Substitutions in a minibinder against a DUF4145 domain-containing protein

The starting design is an 83-residue helical minibinder that lays its first and third helices against a DUF4145 domain-containing protein from Burkholderiales. All structures and binding effects described here are computational predictions, not measurements.

Target: MLIGMFVSEWATAEFYLGLVLGRLLLAPEYLSRTYTDSLGAAQLQDSIRQAVGIQKERYSGKLVADDLLDEVLALNRKIEHLRSLRNKFAHFCWMRASDEEMFGTNFSGAAPNDKRHKRSFASLKVDEIRQQHQELFRAVERLRTIVGEIPEVSEEAAIAAFKASRDGL

Starting design: MDEEMSEEFKLALKDNFKLLYKIAKRARRRRRGGDDDDDDDDDEWLEKKLEELEDMIESGESVDDVFEAYIKFMLALRELVNK

Modelled complex:
């Protein structure tokens, strides 16, 4: 249950990172989603760093306040720190070792006794998993709020531009 | 709404489009399984669109006109990705 909750919350994090990216790029959501829906968290996070860089370089805090941009970068880093844990949850086979501990391993393909084959193992305390889930949940809640604080491109402006391009003007 | 902010906004749209192109190229490559990664015609297309935006900015076109071109180019880029 805890691992499933974390993986589900991770999907929500990717959704809001995509929305943040689209708004930083001044792209209406329906257009930006075409590009961001196919990106994983690593690519989203790298793109967000570049988009914040453009905002700081070109707008000097006048479109999106530097405090808000710095908070986006901080949340981006916080979620990035959790990515290795998410990858283990998604790709390892997990079992409960006790009431307090989870044990996971990936497919190494080697016999257990072959020391030349490196297996990846993870042992995590249940309280640690819960703590990381709470950290992710709080970051996602703040991302959801931040999306509303970044200026949105109106659909009317985008529709007008679309009509102009169709008419060949 | 001042002229300095208006010019930086136009330049930001050019920078944003360059980033969108990188994102779109990566999205298309994933959809096609990576068999389309040597298309120099796509890079030439990007350079022409960036030059068009730069020419509009240098000629003093309004923020609204530059933004319309940005959206138009985004729509064209969407079609490139979906092919």
């Amino acid at each position: 249950m805890l691992i499933g909750m974390f993986v589900s919350e991770w999907a929500t994090a990717e959704f809001y990172l995509g929305l943040v990216l689209g708004r930083l790029l001044l792209a209406p959501e329906y257009l930006s989603r075409t590009y961001t829906d196919s990106l994983g968290a690593a690519q989203l996070q790298d793109s967000i760093r570049q988009a914040v860089g453009i905002q700081k370089e070109r707008y000097s805090g006048k479109l999106v306040a530097d405090d808000l941009l710095d908070e986006v970068l901080a949340l981006n880093r916080k979620i990035e720190h959790l990515r290795s844990l998410r990858n283990k949850f998604a790709h390892f086979c997990w079992m409960r070792a006790s009431d307090e501990e989870m044990f996971g391993t990936n497919f190494s393909g080697a016999a257990p006794n072959d020391k030349r084959h490196k297996r990846s193992f993870a042992s995590l305390k249940v309280d640690e998993i819960r703590q990381q889930h709470q950290e992710l949940f709080r970051a996602v809640e703040r991302l959801r709020t931040i999306v509303g604080e970044i200026p949105e491109v109106s659909e009317e402006a985008a529709i007008a531009a679309f009509k102009a391009s169709r008419d060949g003007l | 709404m001042d002229e300095e902010m208006s010019e930086e906004f136009k330049l930001a749209l050019k920078d944003n489009f360059k980033l969108l192109y990188k994102i779109a190229k990566r999205a298309r490559r994933r959809r096609r399984g990576g068999d389309d990664d040597d298309d120099d015609d796509d890079d030439e297309w990007l350079e022409k669109k960036l030059e068009e935006l730069e020419d509009m900015i240098e000629s003093g076109e309004s923020v609204d006109d530059v933004f319309e071109a940005y959206i138009k180019f985004m729509l064209a880029l969407r079609e490139l990705v979906n092919k």

Binder helix 1 runs from target Arg58 and Tyr59, past Leu25, to Tyr35 and Gln43. Helix 3 covers target Pro28, Leu31, Tyr35 and the region around Phe162. The interface is largely hydrophobic, with salt bridges from binder Glu8 and Asp15 to target Arg58. All substitutions are in the binder, and each design is compared with the parent sequence, the best up to that point.

1. The combination p.Glu8Met, p.Leu20Gln and p.Val81Leu hurts predicted binding. Met8 loses the salt bridge to target Arg58, and Leu81 makes no lasting contact where valine touched target Tyr35. Gln20 hydrogen-bonds to that tyrosine but places a polar group beside target Leu25, a possible cost.

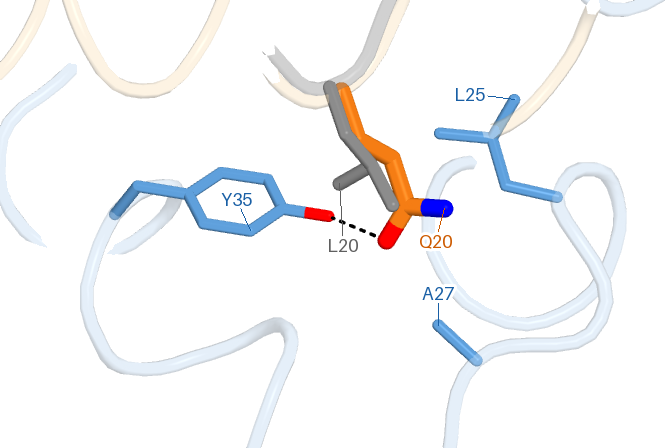
Binder p.Leu20Gln beside target Leu25, Ala27 and Tyr35, with the old side chain gray, the new one orange and target residues blue. Throughout, dashed lines are the polar contacts of just the one model drawn; some don't hold up in repeat predictions, and the text doesn't count them.

2. Given p.Leu11Tyr, p.Asp15Asn and p.Arg78Tyr, the binder is expected to bind worse. Tyr11 only grazes target Arg58, against which leucine rested, and neutral Asn15 cannot keep the salt bridge to it. Tyr78 retains the contacts with target Thr34 and Tyr35, so the weakened hold on Arg58 is the likelier cause.

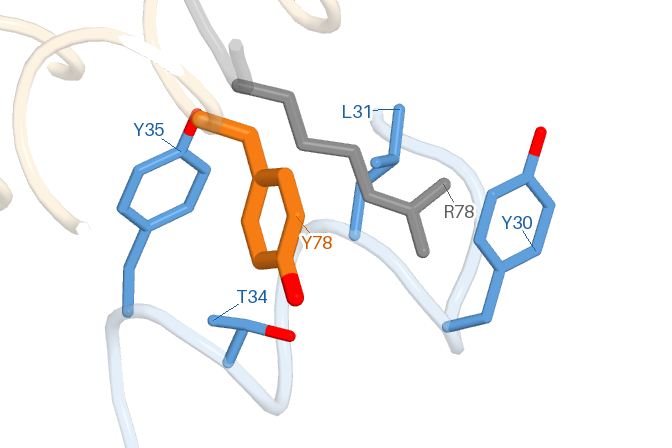
Binder p.Arg78Tyr with target Tyr30, Leu31, Thr34 and Tyr35.

3. With p.Asp15Ile and p.Leu19Glu, predicted affinity falls far below that of the parent sequence. The complex cannot be modelled reliably, so only the old contacts offer clues. Isoleucine cannot pair with target Arg58, and glutamate brings a charge to where leucine lay against target Leu25, Gln50 and Ala51.

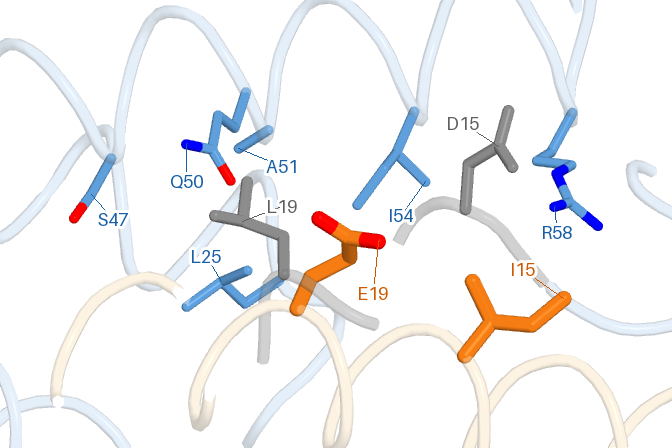
Binder p.Leu19Glu and p.Asp15Ile with target Leu25, Gln50, Ala51, Ile54 and Arg58.

4. The p.Ala12Gly variant has higher computed affinity and becomes the parent sequence. Alanine pressed against target Arg58 and Tyr59, whereas glycine only brushes them and Ile54. Binder Phe9 gains target Leu63, while binder Met5 loses target Tyr59. Glycine usually destabilizes a helix, but removing the methyl group may let this one settle more favorably.

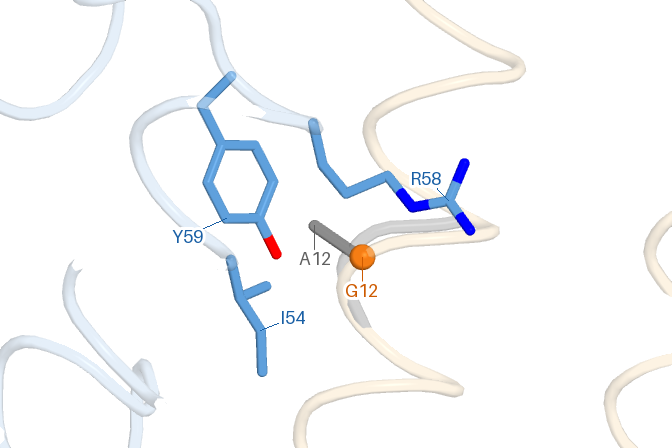
Binder p.Ala12Gly with target Ile54, Arg58 and Tyr59.

5. With p.Asn16Ala, affinity will probably stay put, and the parent sequence is kept. Alanine gives up hydrogen bonds to target Tyr59 and the Leu25 backbone but still touches Leu25, as binder Leu20 now does too. Those bonds appear dispensable or readily offset.

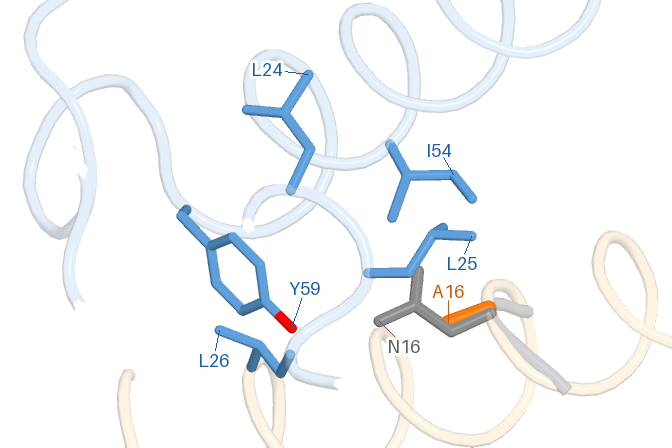
Binder p.Asn16Ala with target Leu25, Leu26 and Tyr59.

6. The set p.Met5Glu, p.Lys72Leu and p.Leu77Met is neutral for predicted binding. Glu5 adds a salt bridge to target Lys62, Leu72 reaches target Ala161 as well as Ser165, and Met77 stays on target Tyr35. The additions bring no net gain, perhaps because they lie at the interface margins.

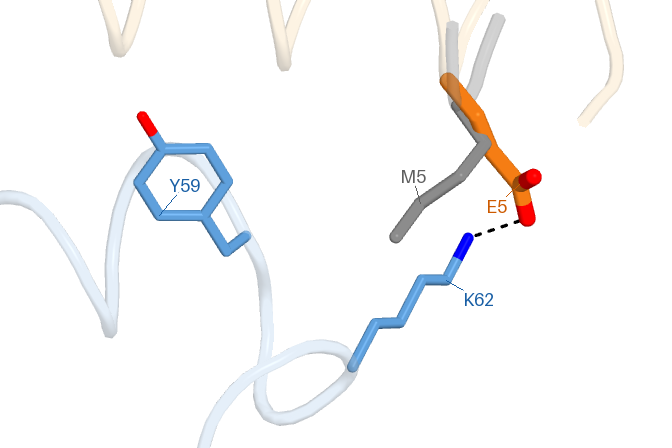
Binder p.Met5Glu with target Tyr59 and Lys62.

7. Given p.Arg30Lys, the binder is predicted to bind much as before. Arginine hydrogen-bonds to the backbone of target Ser38, whereas lysine only skims that residue and its neighbors. The bond apparently contributes little, at least while the positive charge remains.

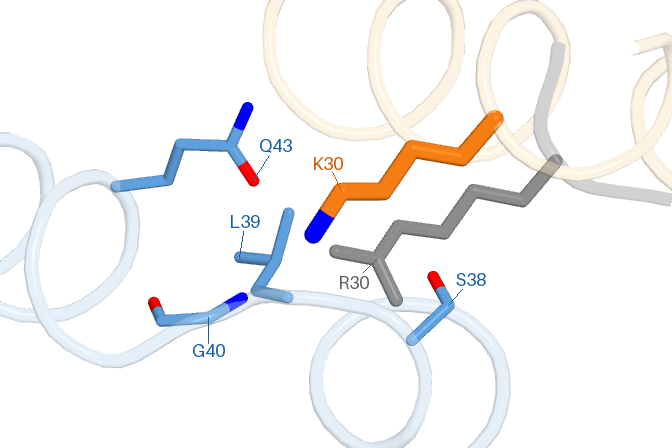
Binder p.Arg30Lys with target Ser38, Leu39, Gly40 and Gln43.

8. For p.Ala24Gln, p.Met74Phe and p.Leu75Asn, modelled affinity is lowered relative to the parent sequence. Gln24 still meets target Tyr35, but Phe74 loses the backbone hydrogen bond to it despite wider packing. Asn75 sets an amide against target Leu31 and Phe162, a plausibly poor match for these nonpolar side chains.

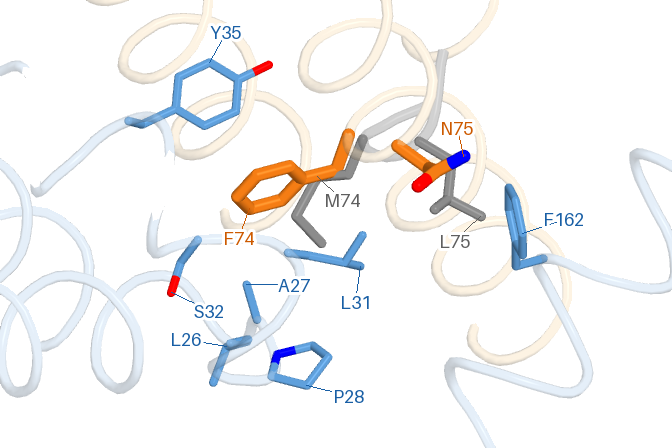
Binder p.Met74Phe and p.Leu75Asn with target Ala27, Leu31, Ser32, Tyr35 and Phe162.

9. The variant carrying p.Asp15Gly, p.Leu19Phe and p.Leu75Phe has far lower predicted affinity, and no dependable pose emerges. Glycine removes the carboxylate that paired with target Arg58. The rings may be too bulky for the leucine sites, at target Leu25 and Ala51 for position 19 and target Leu31 and Phe162 for position 75.

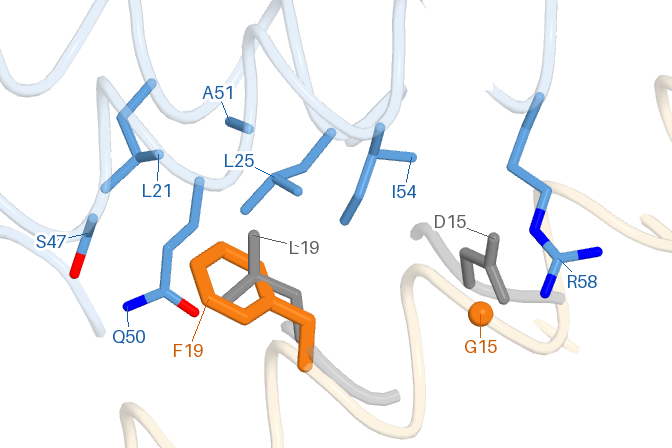
Binder p.Leu19Phe and p.Asp15Gly with target Leu25, Gln50, Ala51, Ile54 and Arg58.

10. With p.Glu8Gln, p.Leu20Phe and p.Met74Leu, affinity is expected to increase, and all three are carried forward. Gln8 replaces the salt bridge to target Arg58 with a hydrogen bond. Phe20 spans target Leu25, Ala27, Ser32 and Tyr35, where leucine in the parent sequence reached only Tyr35. Leu74 loses target Ala27 but keeps Leu31 and the backbone bond to Tyr35, and binder Arg26 gains a salt bridge to target Asp46. Fuller packing by the ring is a plausible explanation, although no substitution is isolated.

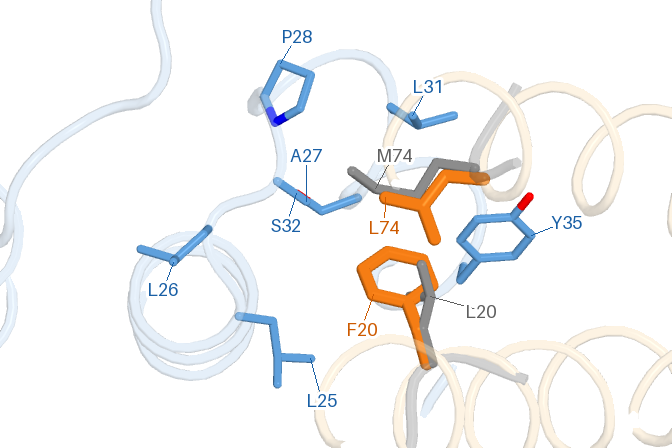
Binder p.Met74Leu and p.Leu20Phe with target Leu25, Ala27, Leu31, Ser32 and Tyr35.

11. Together, p.Gly12Arg, p.Phe20Tyr and p.Ala24Tyr severely hurt predicted binding, leaving the binder without a credible placement. Arg12 would bring bulk and like charge next to target Arg58, where glycine outperforms even alanine. The added hydroxyl at position 20 and ring at position 24 could also crowd target Tyr35.

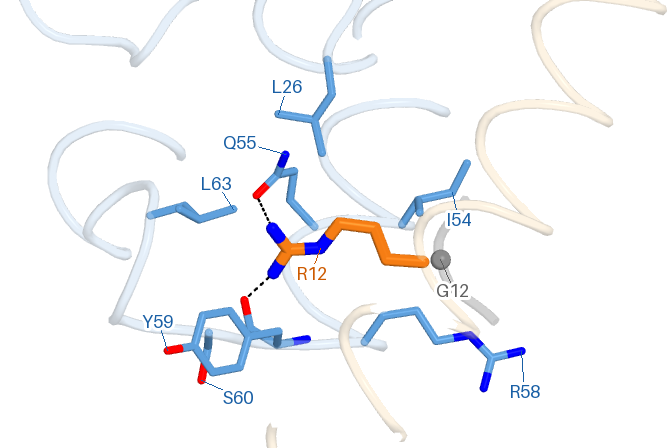
Binder p.Gly12Arg with target Ile54, Gln55, Arg58 and Tyr59.

12. Given p.Ile23Tyr, p.Leu75Ile and p.Arg78Trp, the binder is predicted to bind worse. Tyr23 adds contact with target Leu21 and a hydrogen bond to Ser47, and Trp78 gains a bond to target Thr34 but leaves Leu31. Ile75 loses target Phe162, while binder Arg26 and Arg30 lose their polar links to target Asp46 and Gln43. The losses seemingly outweigh the gains.

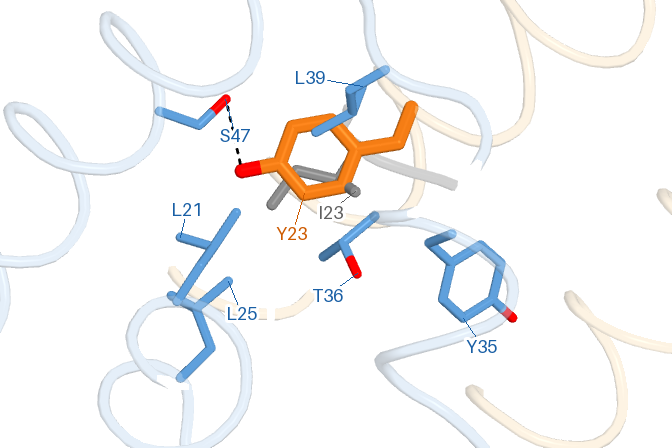
Binder p.Ile23Tyr with target Leu21, Tyr35, Leu39 and Ser47.

13. With p.Leu75Met, computed affinity is essentially level with that of the parent sequence. Methionine keeps both target Leu31 and Phe162. Since the designs containing asparagine, phenylalanine or isoleucine here fare worse, the site may prefer a flexible nonpolar chain, though those designs carry other substitutions.

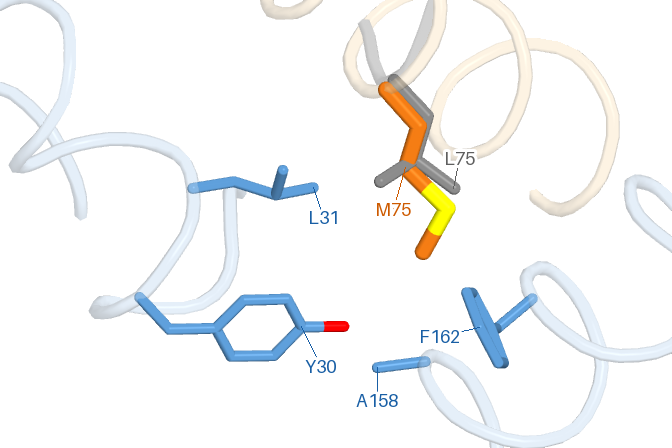
Binder p.Leu75Met with target Tyr30, Leu31, Ala158 and Phe162.

14. The variant with p.Phe9Tyr and p.Leu11Trp has about the same predicted affinity. Tyr9 retains target Leu26, Tyr59 and Leu63, and Trp11 rests on target Arg58 as leucine did. The larger side chains seem to be accommodated without finding new partners.

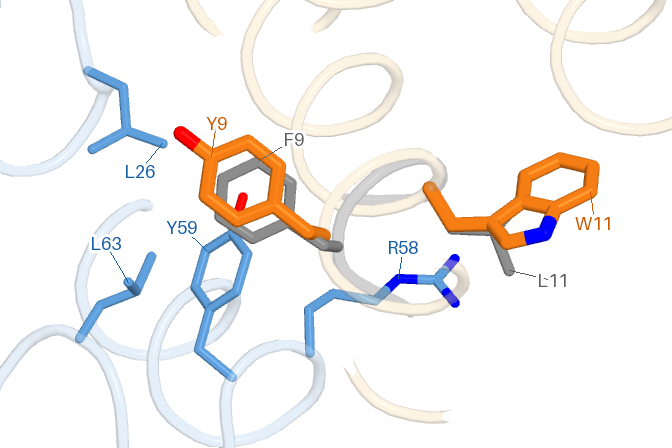
Binder p.Phe9Tyr and p.Leu11Trp with target Leu26, Arg58, Tyr59 and Leu63.

15. With p.Arg26Phe and p.Ala27Ile, affinity is predicted to increase, and the pair enters the parent sequence. Phe26 gives up the salt bridge to target Asp46, keeps Gln43 and gains Leu39. Ile27 sits against target Tyr35, Ser38 and Leu39, where alanine made only glancing contact. Covering this nonpolar patch probably more than repays the lost polar interactions, including the bond from binder Arg30 to target Gln43.

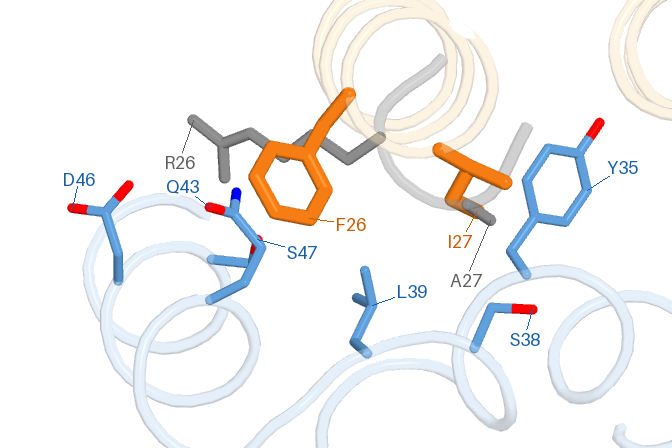
Binder p.Arg26Phe and p.Ala27Ile with target Tyr35, Ser38, Leu39, Gln43 and Asp46.

16. The combination p.Asn16Ser, p.Glu47Asp and p.Glu68Ala is neutral for modelled binding. Ser16 still touches target Leu25 but loses the hydrogen bond to its backbone, which again seems expendable. Binder position 47 makes no persistent contact either way, and Ala68 meets target Ala161 as glutamate did.

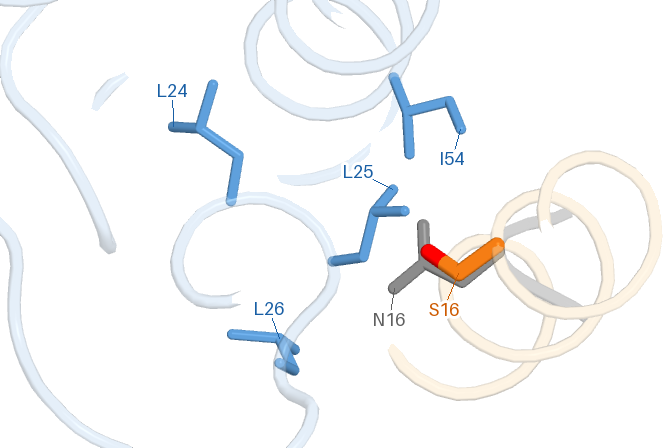
Binder p.Asn16Ser with target Leu24, Leu25, Leu26 and Ile54.

17. Given p.Asn16Ser and p.Asn82Leu, the binder is expected to bind about as well as the parent sequence. Ser16 again lacks the bond to target Leu25. Leu82 reaches target Tyr35, which asparagine did not steadily touch, but this contact near the binder's terminus yields no net benefit.

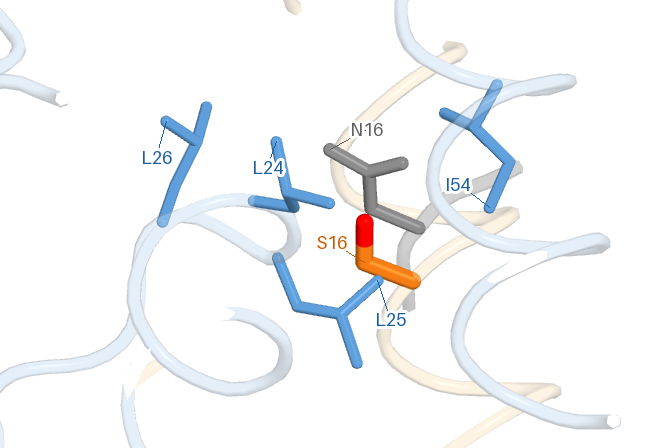
Binder p.Asn16Ser beside target Leu25 and its neighbors Leu24, Leu26 and Ile54.

The best design overall is design 15, which carries p.Glu8Gln, p.Ala12Gly, p.Leu20Phe, p.Arg26Phe, p.Ala27Ile and p.Met74Leu. Its interface is modelled with confidence, and its predicted binding is far better than that of the starting design.

Final design: MDEEMSEQFKLGLKDNFKLFYKIAKFIRRRRRGGDDDDDDDDDEWLEKKLEELEDMIESGESVDDVFEAYIKFLLALRELVNK

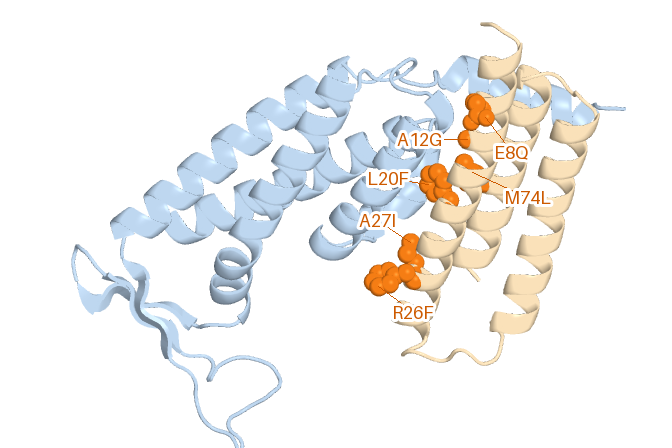
The whole final complex, with the target pale blue, the binder pale orange and side chains that differ from the start as orange spheres.

The predictions favor nonpolar coverage of target Leu25, Leu31, Tyr35, Leu39 and Phe162. On the binder this means leucine at 19 and 74, phenylalanine at 20 and 26, isoleucine at 23 and 27, and leucine or methionine at 75. Near target Arg58 and Tyr59, they favor an aromatic ring at binder position 9, a hydrogen-bonding residue at 8, glycine at 12 and aspartate at 15, whose replacement always accompanies poorer predicted binding. Binder position 16 tolerates small residues, and extra contacts at the margins add little. The predictions argue against bulk at binder positions 12 and 24, and against polar or oversized side chains at 19 and 75. Apart from the preference for glycine at 12, these advantages and penalties are inferred from grouped substitutions and remain tentative for any single position.